Side-chain swaps in a nanobody designed against the ATP synthase epsilon chain

The target was the ATP synthase epsilon chain from Micrococcales.

Target sequence: MAQLEVDLVDTDGTIWSGEARQVSAPASDGEIGILAGHTPVLSVLRHGEVRVIEAGGAVHRWSVEGGFLSVDGDQVTVVVDAAEAVAAGTSGR

Starting nanobody, numbered sequentially rather than by an antibody scheme: EVQLVESGGGLVQAGGSLRLSCAASGFTSPTLIMGWYRQAPGKQRVVVASITDKGLTDYPDSVKGRFTISRDNAKNTVYLQMNSLKPEDTAVYYCAKVDYRGGKPRLHWGQGTQVTVSS

Computed backbone of the complex, before any changes:
Amino acid sequence: MAQLEVDLVDTDGTIWSGEARQVSAPASDGEIGILAGHTPVLSVLRHGEVRVIEAGGAVHRWSVEGGFLSVDGDQVTVVVDAAEAVAAGTSGR
Amino acid sequence: EVQLVESGGGLVQAGGSLRLSCAASGFTSPTLIMGWYRQAPGKQRVVVASITDKGLTDYPDSVKGRFTISRDNAKNTVYLQMNSLKPEDTAVYYCAKVDYRGGKPRLHWGQGTQVTVSS
Repeated sequence: MAQLEVDLVDTDGTIWSGEARQVSAPASDGEIGILAGHTPVLSVLRHGEVRVIEAGGAVHRWSVEGGFLSVDGDQVTVVVDAAEAVAAGTSGR
Repeated sequence: EVQLVESGGGLVQAGGSLRLSCAASGFTSPTLIMGWYRQAPGKQRVVVASITDKGLTDYPDSVKGRFTISRDNAKNTVYLQMNSLKPEDTAVYYCAKVDYRGGKPRLHWGQGTQVTVSS
């Protein structure tokens, strides 16, 4: 089964890398959602949230100030100036 | 040694045009994603154009319709055509490339080229 290969990067290097079934990001004209088999795309990102959902269901979120997202051949590359991990994965614990 | 070398900056009057060039050399992995950023005095560096090796492009609304990015894959060179320049476009413009050396991608910038638009 095809899945996405995701790299989230900044000037210091890779913030997160892994396999995912879905990536969503704050494109300038609205949220963009990427699944395996998506056509090639390049989108400039606004301030907002990048989400990565792993095949096993784990969800990773980052608040980003902007950047861009590239998709080609199930490779997703998200390049940001800064990203801050969102602690929402700790359901009130 | 990896290098991104920008050229083509200068002083231009409002309404004018400039064409920037950026040559990439020394990289061992293919150049898949390149772009242009700018940094105005006292502000953060922001993206103003991006391009993939397959020719996809995107721009923020502030320059859309005025700036055009293009690339020559054979020369590992990217260009930024800037038309209808405004004083607000005054900034240092940086070429940028995502580098996949060692399997851990990271963003590289060049040294920048100054663009000054006088009113």

Every structure and outcome here reflects a computed view of the interface, and none was measured in a laboratory.

The first variant combined Ile51Met and Asp53Lys in the binder's CDR2 loop, and was predicted to be harmful for binding. Residue 51 only grazed target Leu42 in either form, and residue 53 had no lasting partner. Elsewhere, binder Tyr37 met target Phe68, while binder Leu107 lost its backbone hydrogen bond to target Asp10. Contacts at the swapped positions did not explain the decline.

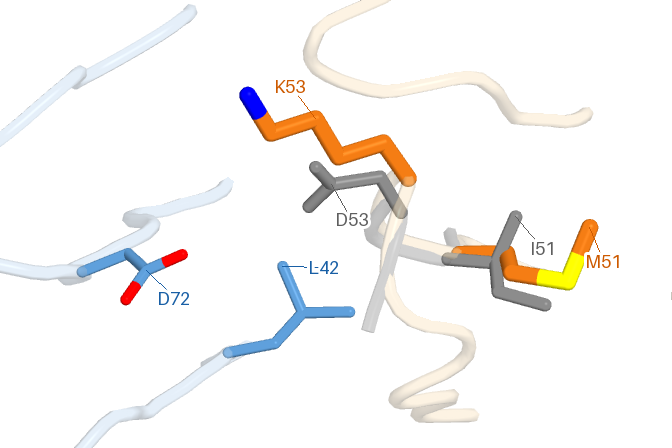
Ile51Met and Asp53Lys with target Leu42 and Asp72, showing old side chains in gray, new ones in orange and target residues in blue. Only one of the repeated predictions is pictured each time, with dashes for its possible hydrogen bonds; a bond that most other predictions lack is treated as absent in the text.

When Ser50Tyr in CDR2 and Leu107His in CDR3 were introduced, the modelled complex was far weaker. Binder Ser50 had rested against target Leu42 and Phe68, and binder Leu107 against target Thr11 and Val79. The variant could not be placed reliably. Tyrosine may have crowded the first site, or polar histidine may have suited the second poorly.

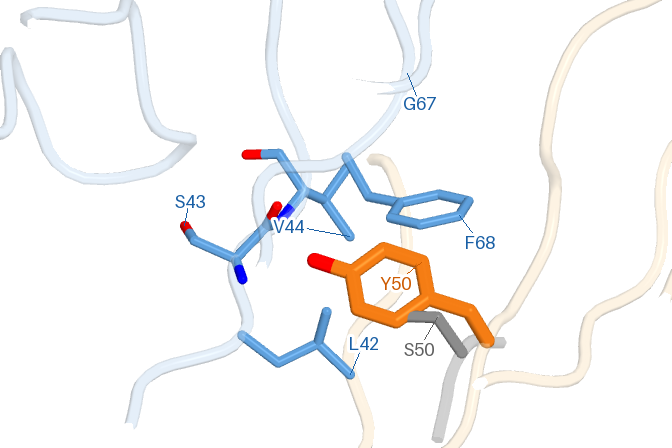
Ser50Tyr with target Leu42, Val44 and Phe68.

Benchmarked against the starting design, the variant with Lys54Asn, Lys104Pro and Leu107Tyr ranked far lower for predicted binding. No trustworthy arrangement emerged. The swaps removed the CDR2 charge that paired with target Asp72, stiffened CDR3 where it brushed target Thr14, and enlarged the side chain beside target Val79. Any of these could have contributed.

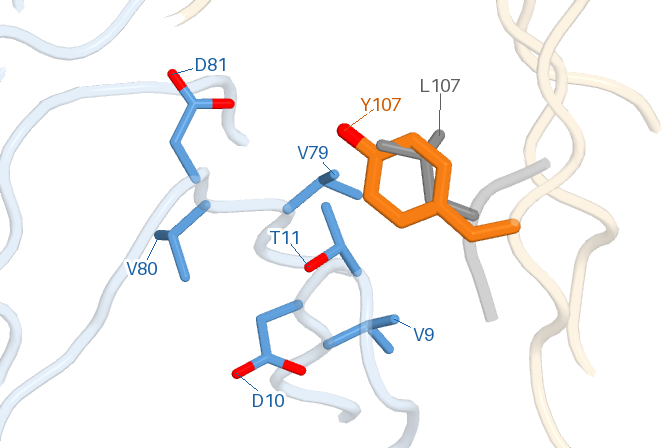
Leu107Tyr with target Asp10, Thr11 and Val79.

With Thr57Asn in CDR2 and Tyr100Met in CDR3, predicted affinity probably stayed level, so the starting design was retained. Residue 57 still skimmed target Leu42, and residue 100 gave up a faint contact with target Thr77. Both seemed peripheral in this design. The backbone bond between binder Leu107 and target Asp10 disappeared again, this time without an evident net cost.

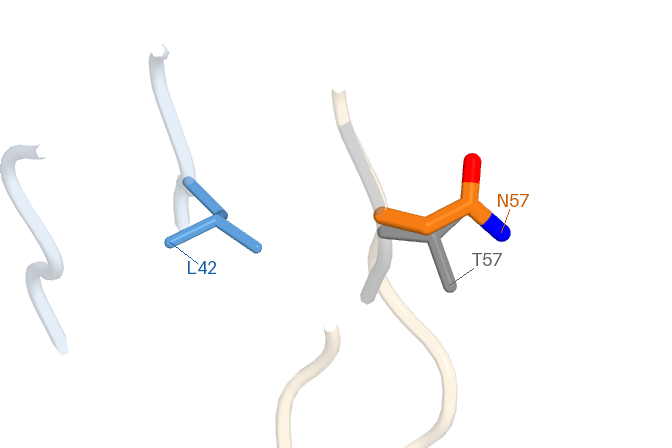
Thr57Asn with target Leu42.

For binding to the target, Leu56Phe in CDR2 was computed to be harmful. Leucine had lain along target Pro40, Val41 and Leu42, whereas phenylalanine kept only Pro40. Both side chains are hydrophobic, so this lone swap suggested that shape mattered: a branched chain could apparently follow a surface that a flat, rigid ring could not.

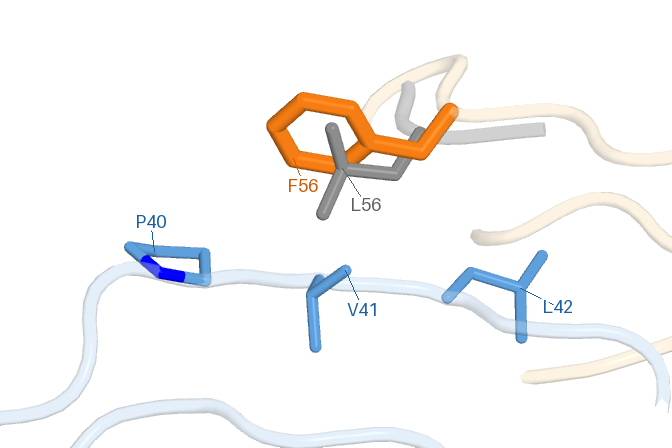
Leu56Phe with target Pro40, Val41 and Leu42.

Introducing Asp58Ile, Tyr100Leu and Leu107Thr made the predicted complex much weaker, with no dependable geometry. In CDR2, Asp58 had touched target Leu42 through Val44 and hydrogen-bonded to the Val44 backbone, a bond that an isoleucine side chain cannot make. Threonine at 107 also offered less nonpolar surface to target Val79. These seemed likelier causes than the swap at the lightly engaged position 100.

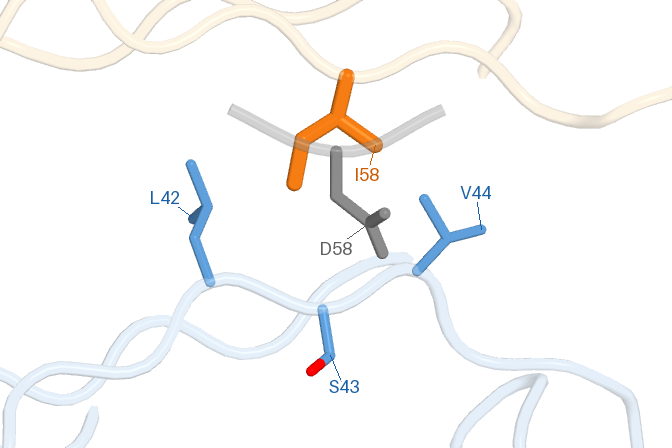
Asp58Ile with target Leu42, Ser43 and Val44.

Compared with the starting design, the Asp58Phe and Leu107Val variant ranked far lower for modelled binding. Its position on the target was again uncertain. Phenylalanine could not reproduce the hydrogen bond to target Val44, and valine, though hydrophobic, may have been too short to span target Thr11 and Val79. The two effects could not be separated.

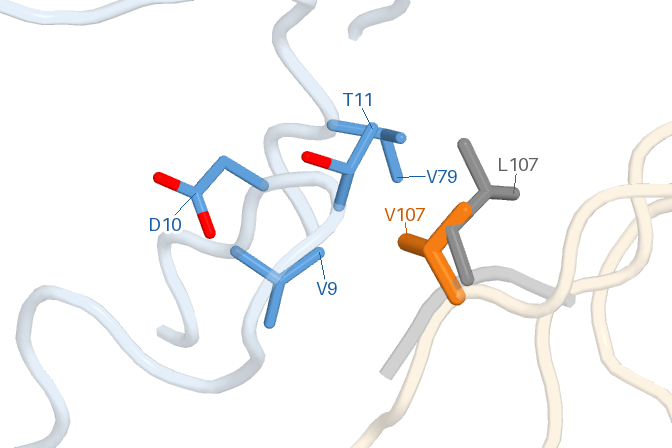
Leu107Val with target Val9, Asp10, Thr11 and Val79.

With Thr57His and Arg106Tyr, predicted affinity probably rose, and this variant became the best design so far. Histidine skimmed target Leu42 just as threonine had. In CDR3, Arg106 had brushed target Asp10, Thr11 and Gly13, while tyrosine found no regular partner, and binder Leu107 lost its backbone bond to target Asp10. The contacts did not account for the gain. Both swaps were carried forward.

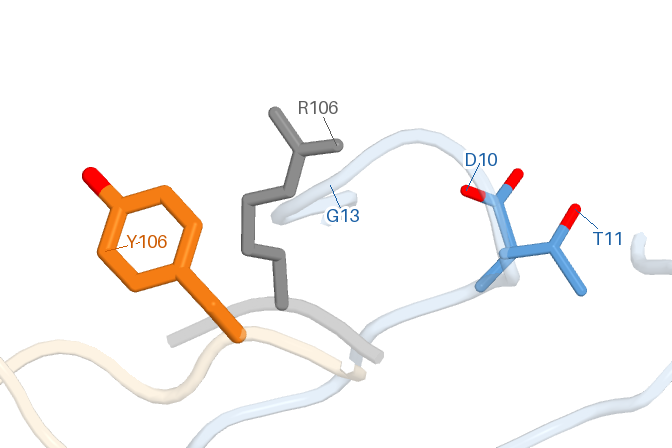
Arg106Tyr with target Asp10, Thr11 and Gly13.

The CDR3 swaps Val98His, Tyr100Thr and Lys104Leu were together predicted to harm binding. In the best design so far, binder Tyr100 and Lys104 now hydrogen-bonded to target Thr77 and Ser17, respectively. Both bonds vanished, as did the contact of binder Leu107 with target Thr11. His98 sat more firmly against target Thr77 than valine had, but apparently did not make up for those losses.

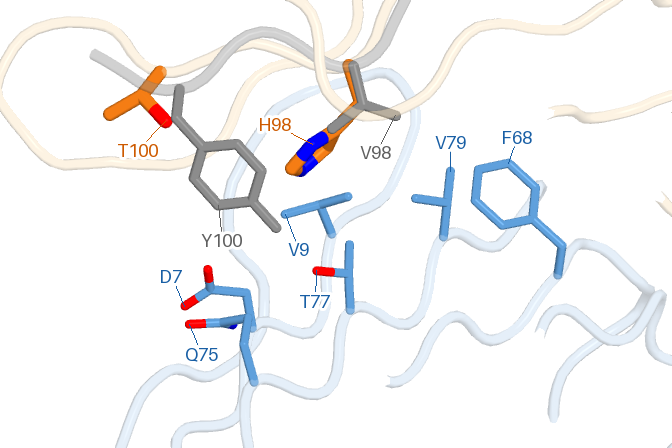
Val98His and Tyr100Thr with target Phe68, Thr77 and Val79.

When Tyr59Pro and Leu107Ala were introduced, the computed complex was far weaker and had no reliable structure. Alanine removed most of the side chain that met target Thr11 and Val79. Binder Tyr59 had only grazed target Val44, but proline restricts the backbone and might have distorted CDR2. As in every earlier replacement of Leu107, a companion swap left the blame uncertain.

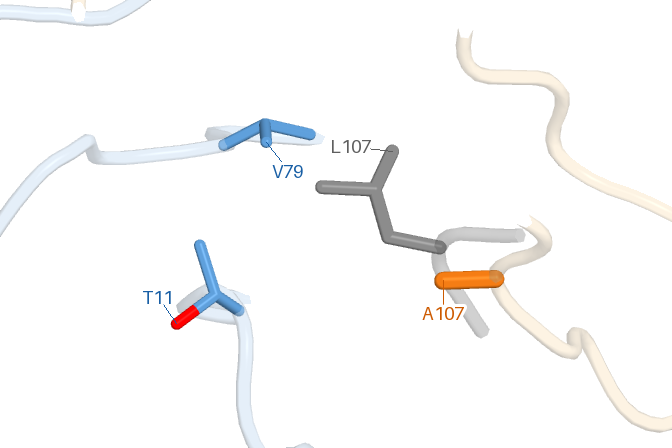
Leu107Ala with target Thr11 and Val79, with the variant laid onto the earlier design's pose.

Set against the best design so far, the Ser50Ile variant ranked higher for predicted binding and took its place. Like serine, isoleucine contacted target Leu42 and Phe68, so the likely benefit was a better chemical match, with hydrocarbon replacing a hydroxyl beside nonpolar partners. Nearby, binder Leu56 regained target Leu42 as binder Asp58 released it, and binder Pro105 reached target Thr77. Because the swap came alone, the improvement could be assigned to it.

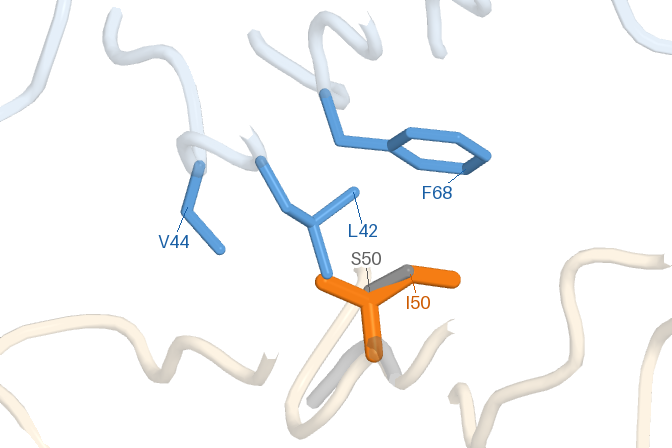
Ser50Ile with target Leu42, Val44 and Phe68.

The expected affinity of the Lys54Arg and His57Ile variant probably matched that of the best design so far, and the pair was not kept. Arginine preserved the salt bridge to target Asp72 and also leaned against that residue and target Pro40. Residue 57 remained at the fringe of target Leu42. Added contact thus brought no clear net benefit.

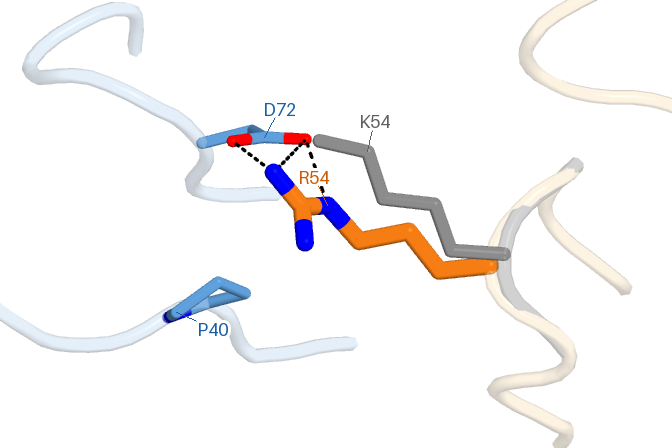
Lys54Arg with target Pro40 and Asp72.

For modelled binding, the combination of Thr52Ser, Asp58Asn and Val98Trp was harmful. Tryptophan in CDR3 spread over target Val9, Phe68 and Val79, well beyond valine's light touch. However, Ser52 drew back from target Leu42, and Asn58 bonded to the backbone of target Leu42 instead of Val44, also losing target Ser43. The altered CDR2 contacts may have outweighed the new surface, or the bulky tryptophan may itself have fitted poorly.

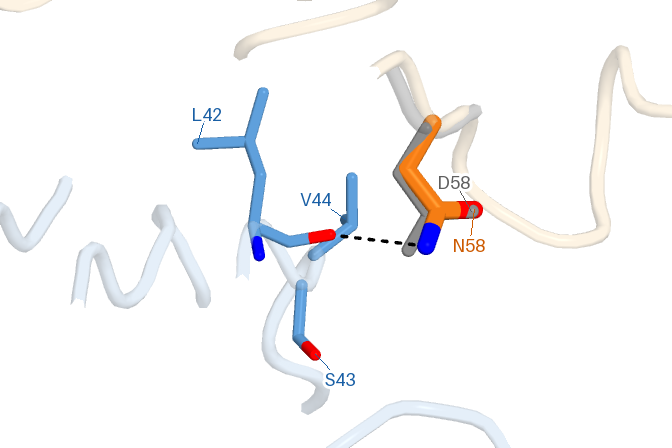
Asp58Asn with target Leu42, Ser43 and Val44.

With Ile33Phe in CDR1 and Tyr100Lys in CDR3, the predicted complex was about as tight as before, and neither swap was adopted. Isoleucine had contacted target Phe68, and the larger ring also reached target Leu42, Ser70 and Thr77. Lysine lost tyrosine's hydrogen bond to target Thr77. A gain and a loss may have cancelled, or both may have been small.

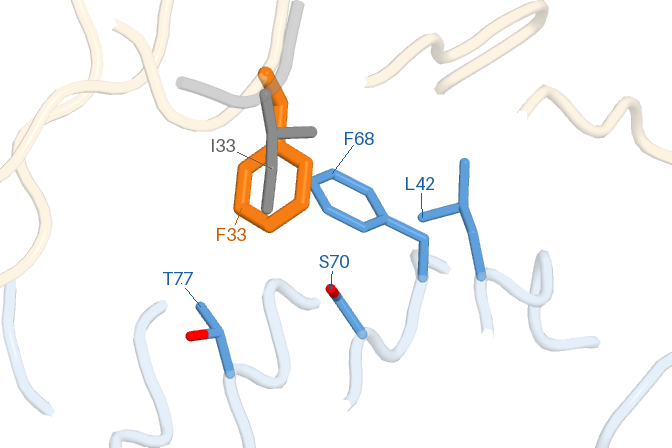
Ile33Phe with target Leu42, Phe68, Ser70 and Thr77.

Benchmarked against the best design so far, the Ile50Arg and Lys54Arg variant ranked far lower for computed binding. The nanobody shifted on the target. Arg50 left target Leu42, lay against target Gly67 and Phe68, and formed a salt bridge with target Asp81. Binder Lys104 paired with target Asp7, but Arg54 lost target Asp72 and binder Leu56 lost target Pro40. Since Lys54Arg had been tolerated earlier, the long, charged side chain at the hydrophobic position 50 was the likelier cause.

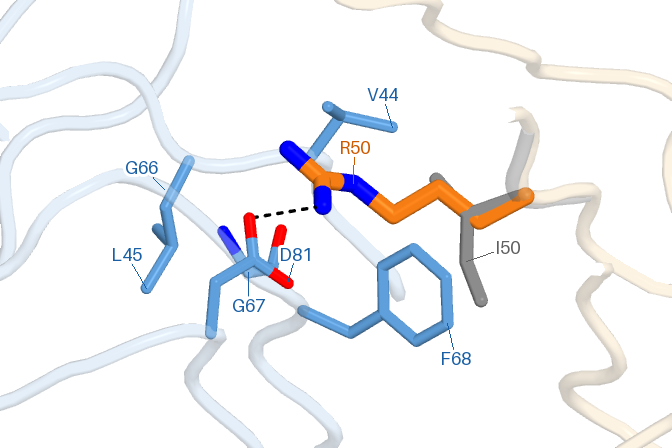
Ile50Arg with target Gly67, Phe68 and Asp81, with the old binder laid onto the new pose.

With Ser29Phe, Thr52Ser and Lys54Arg, predicted affinity probably rose above that of the best design so far, and all three swaps were carried forward. Arg54 kept the bridge to target Asp72 and added target Pro40. Residue 29 in CDR1 had no consistent target contact in either form, Ser52 loosened from target Leu42, and binder Tyr100 lost its bond to target Thr77. Arginine had made similar contacts in a neutral variant, so the source of the gain remained unclear.

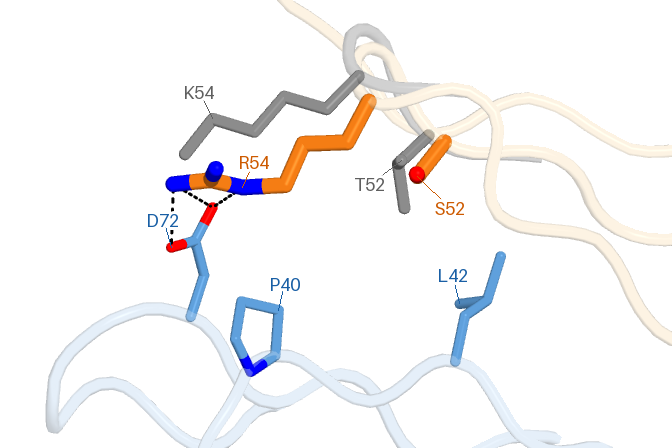
Lys54Arg and Thr52Ser with target Pro40, Leu42 and Asp72.

Pairing Ile33Phe with Pro105Met was predicted to be harmful for binding. Phe33 again widened its reach around target Phe68. In CDR3, methionine kept target Thr77 but traded target Asp7 for Val9. Binder Arg54, Lys104 and Leu107 lost contacts with target Pro40, Ser17 and Val79, respectively. As Ile33Phe had appeared in a neutral variant, one plausible reading was that proline's rigidity had held CDR3 in place.

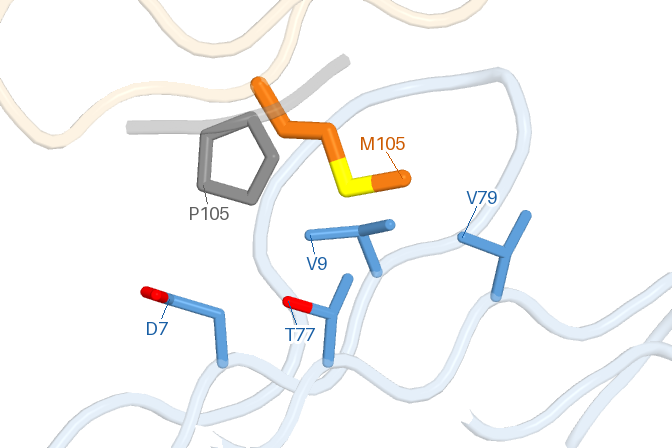
Pro105Met with target Asp7, Val9, Thr77 and Val79.

When Ile51Phe was introduced in CDR2, the modelled complex was essentially no different in strength, and the swap was not kept. Either side chain merely brushed target Leu42, although binder Arg54 settled more closely against target Asp72. Position 51 appeared to contribute little directly.

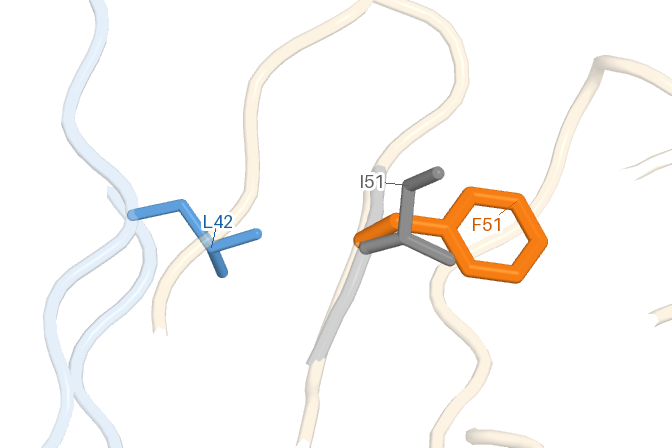
Ile51Phe with target Leu42.

The best design overall carried Ser29Phe, Ser50Ile, Thr52Ser, Lys54Arg, Thr57His and Arg106Tyr. It ranked far above the starting nanobody for predicted binding, and its interface was modelled with confidence.

Final sequence: EVQLVESGGGLVQAGGSLRLSCAASGFTFPTLIMGWYRQAPGKQRVVVAIISDRGLHDYPDSVKGRFTISRDNAKNTVYLQMNSLKPEDTAVYYCAKVDYRGGKPYLHWGQGTQVTVSS

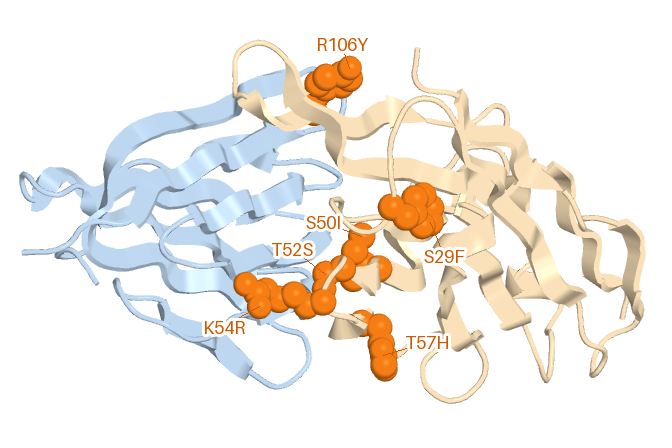
The whole final complex, with the target in pale blue, the binder in pale orange and side chains that differ from the start as orange spheres.

The predictions favored a binder that covered target Leu42 and Phe68 with well-fitted aliphatic side chains. The clearest evidence came from single swaps: isoleucine outperformed serine at binder position 50, and leucine outperformed phenylalanine at 56. Binder Ile33 and Val98 completed the cover of target Phe68. Around this patch, the favored designs kept a positive residue at 54 for target Asp72 and aspartate at 58 for the backbone of target Val44. The binder's framework contributed through Val46, Val47, Pro60 and Trp109, which were never varied.

In CDR3, the predictions favored Lys104 for target Asp7 and Ser17, a rigid Pro105 beside target Asp7 and Thr77, and a hydrophobic Leu107 against target Val79, although these preferences rested on combined swaps. Binder position 57 accepted varied chemistry. The changes to avoid, by these predictions, were charge or a large aromatic ring at 50, phenylalanine at 56, and replacement of Asp58 or Leu107. Larger side chains at 33 and 98 added contact without improving the variants that carried them, so fit and chemical match appeared to be better guides than added bulk.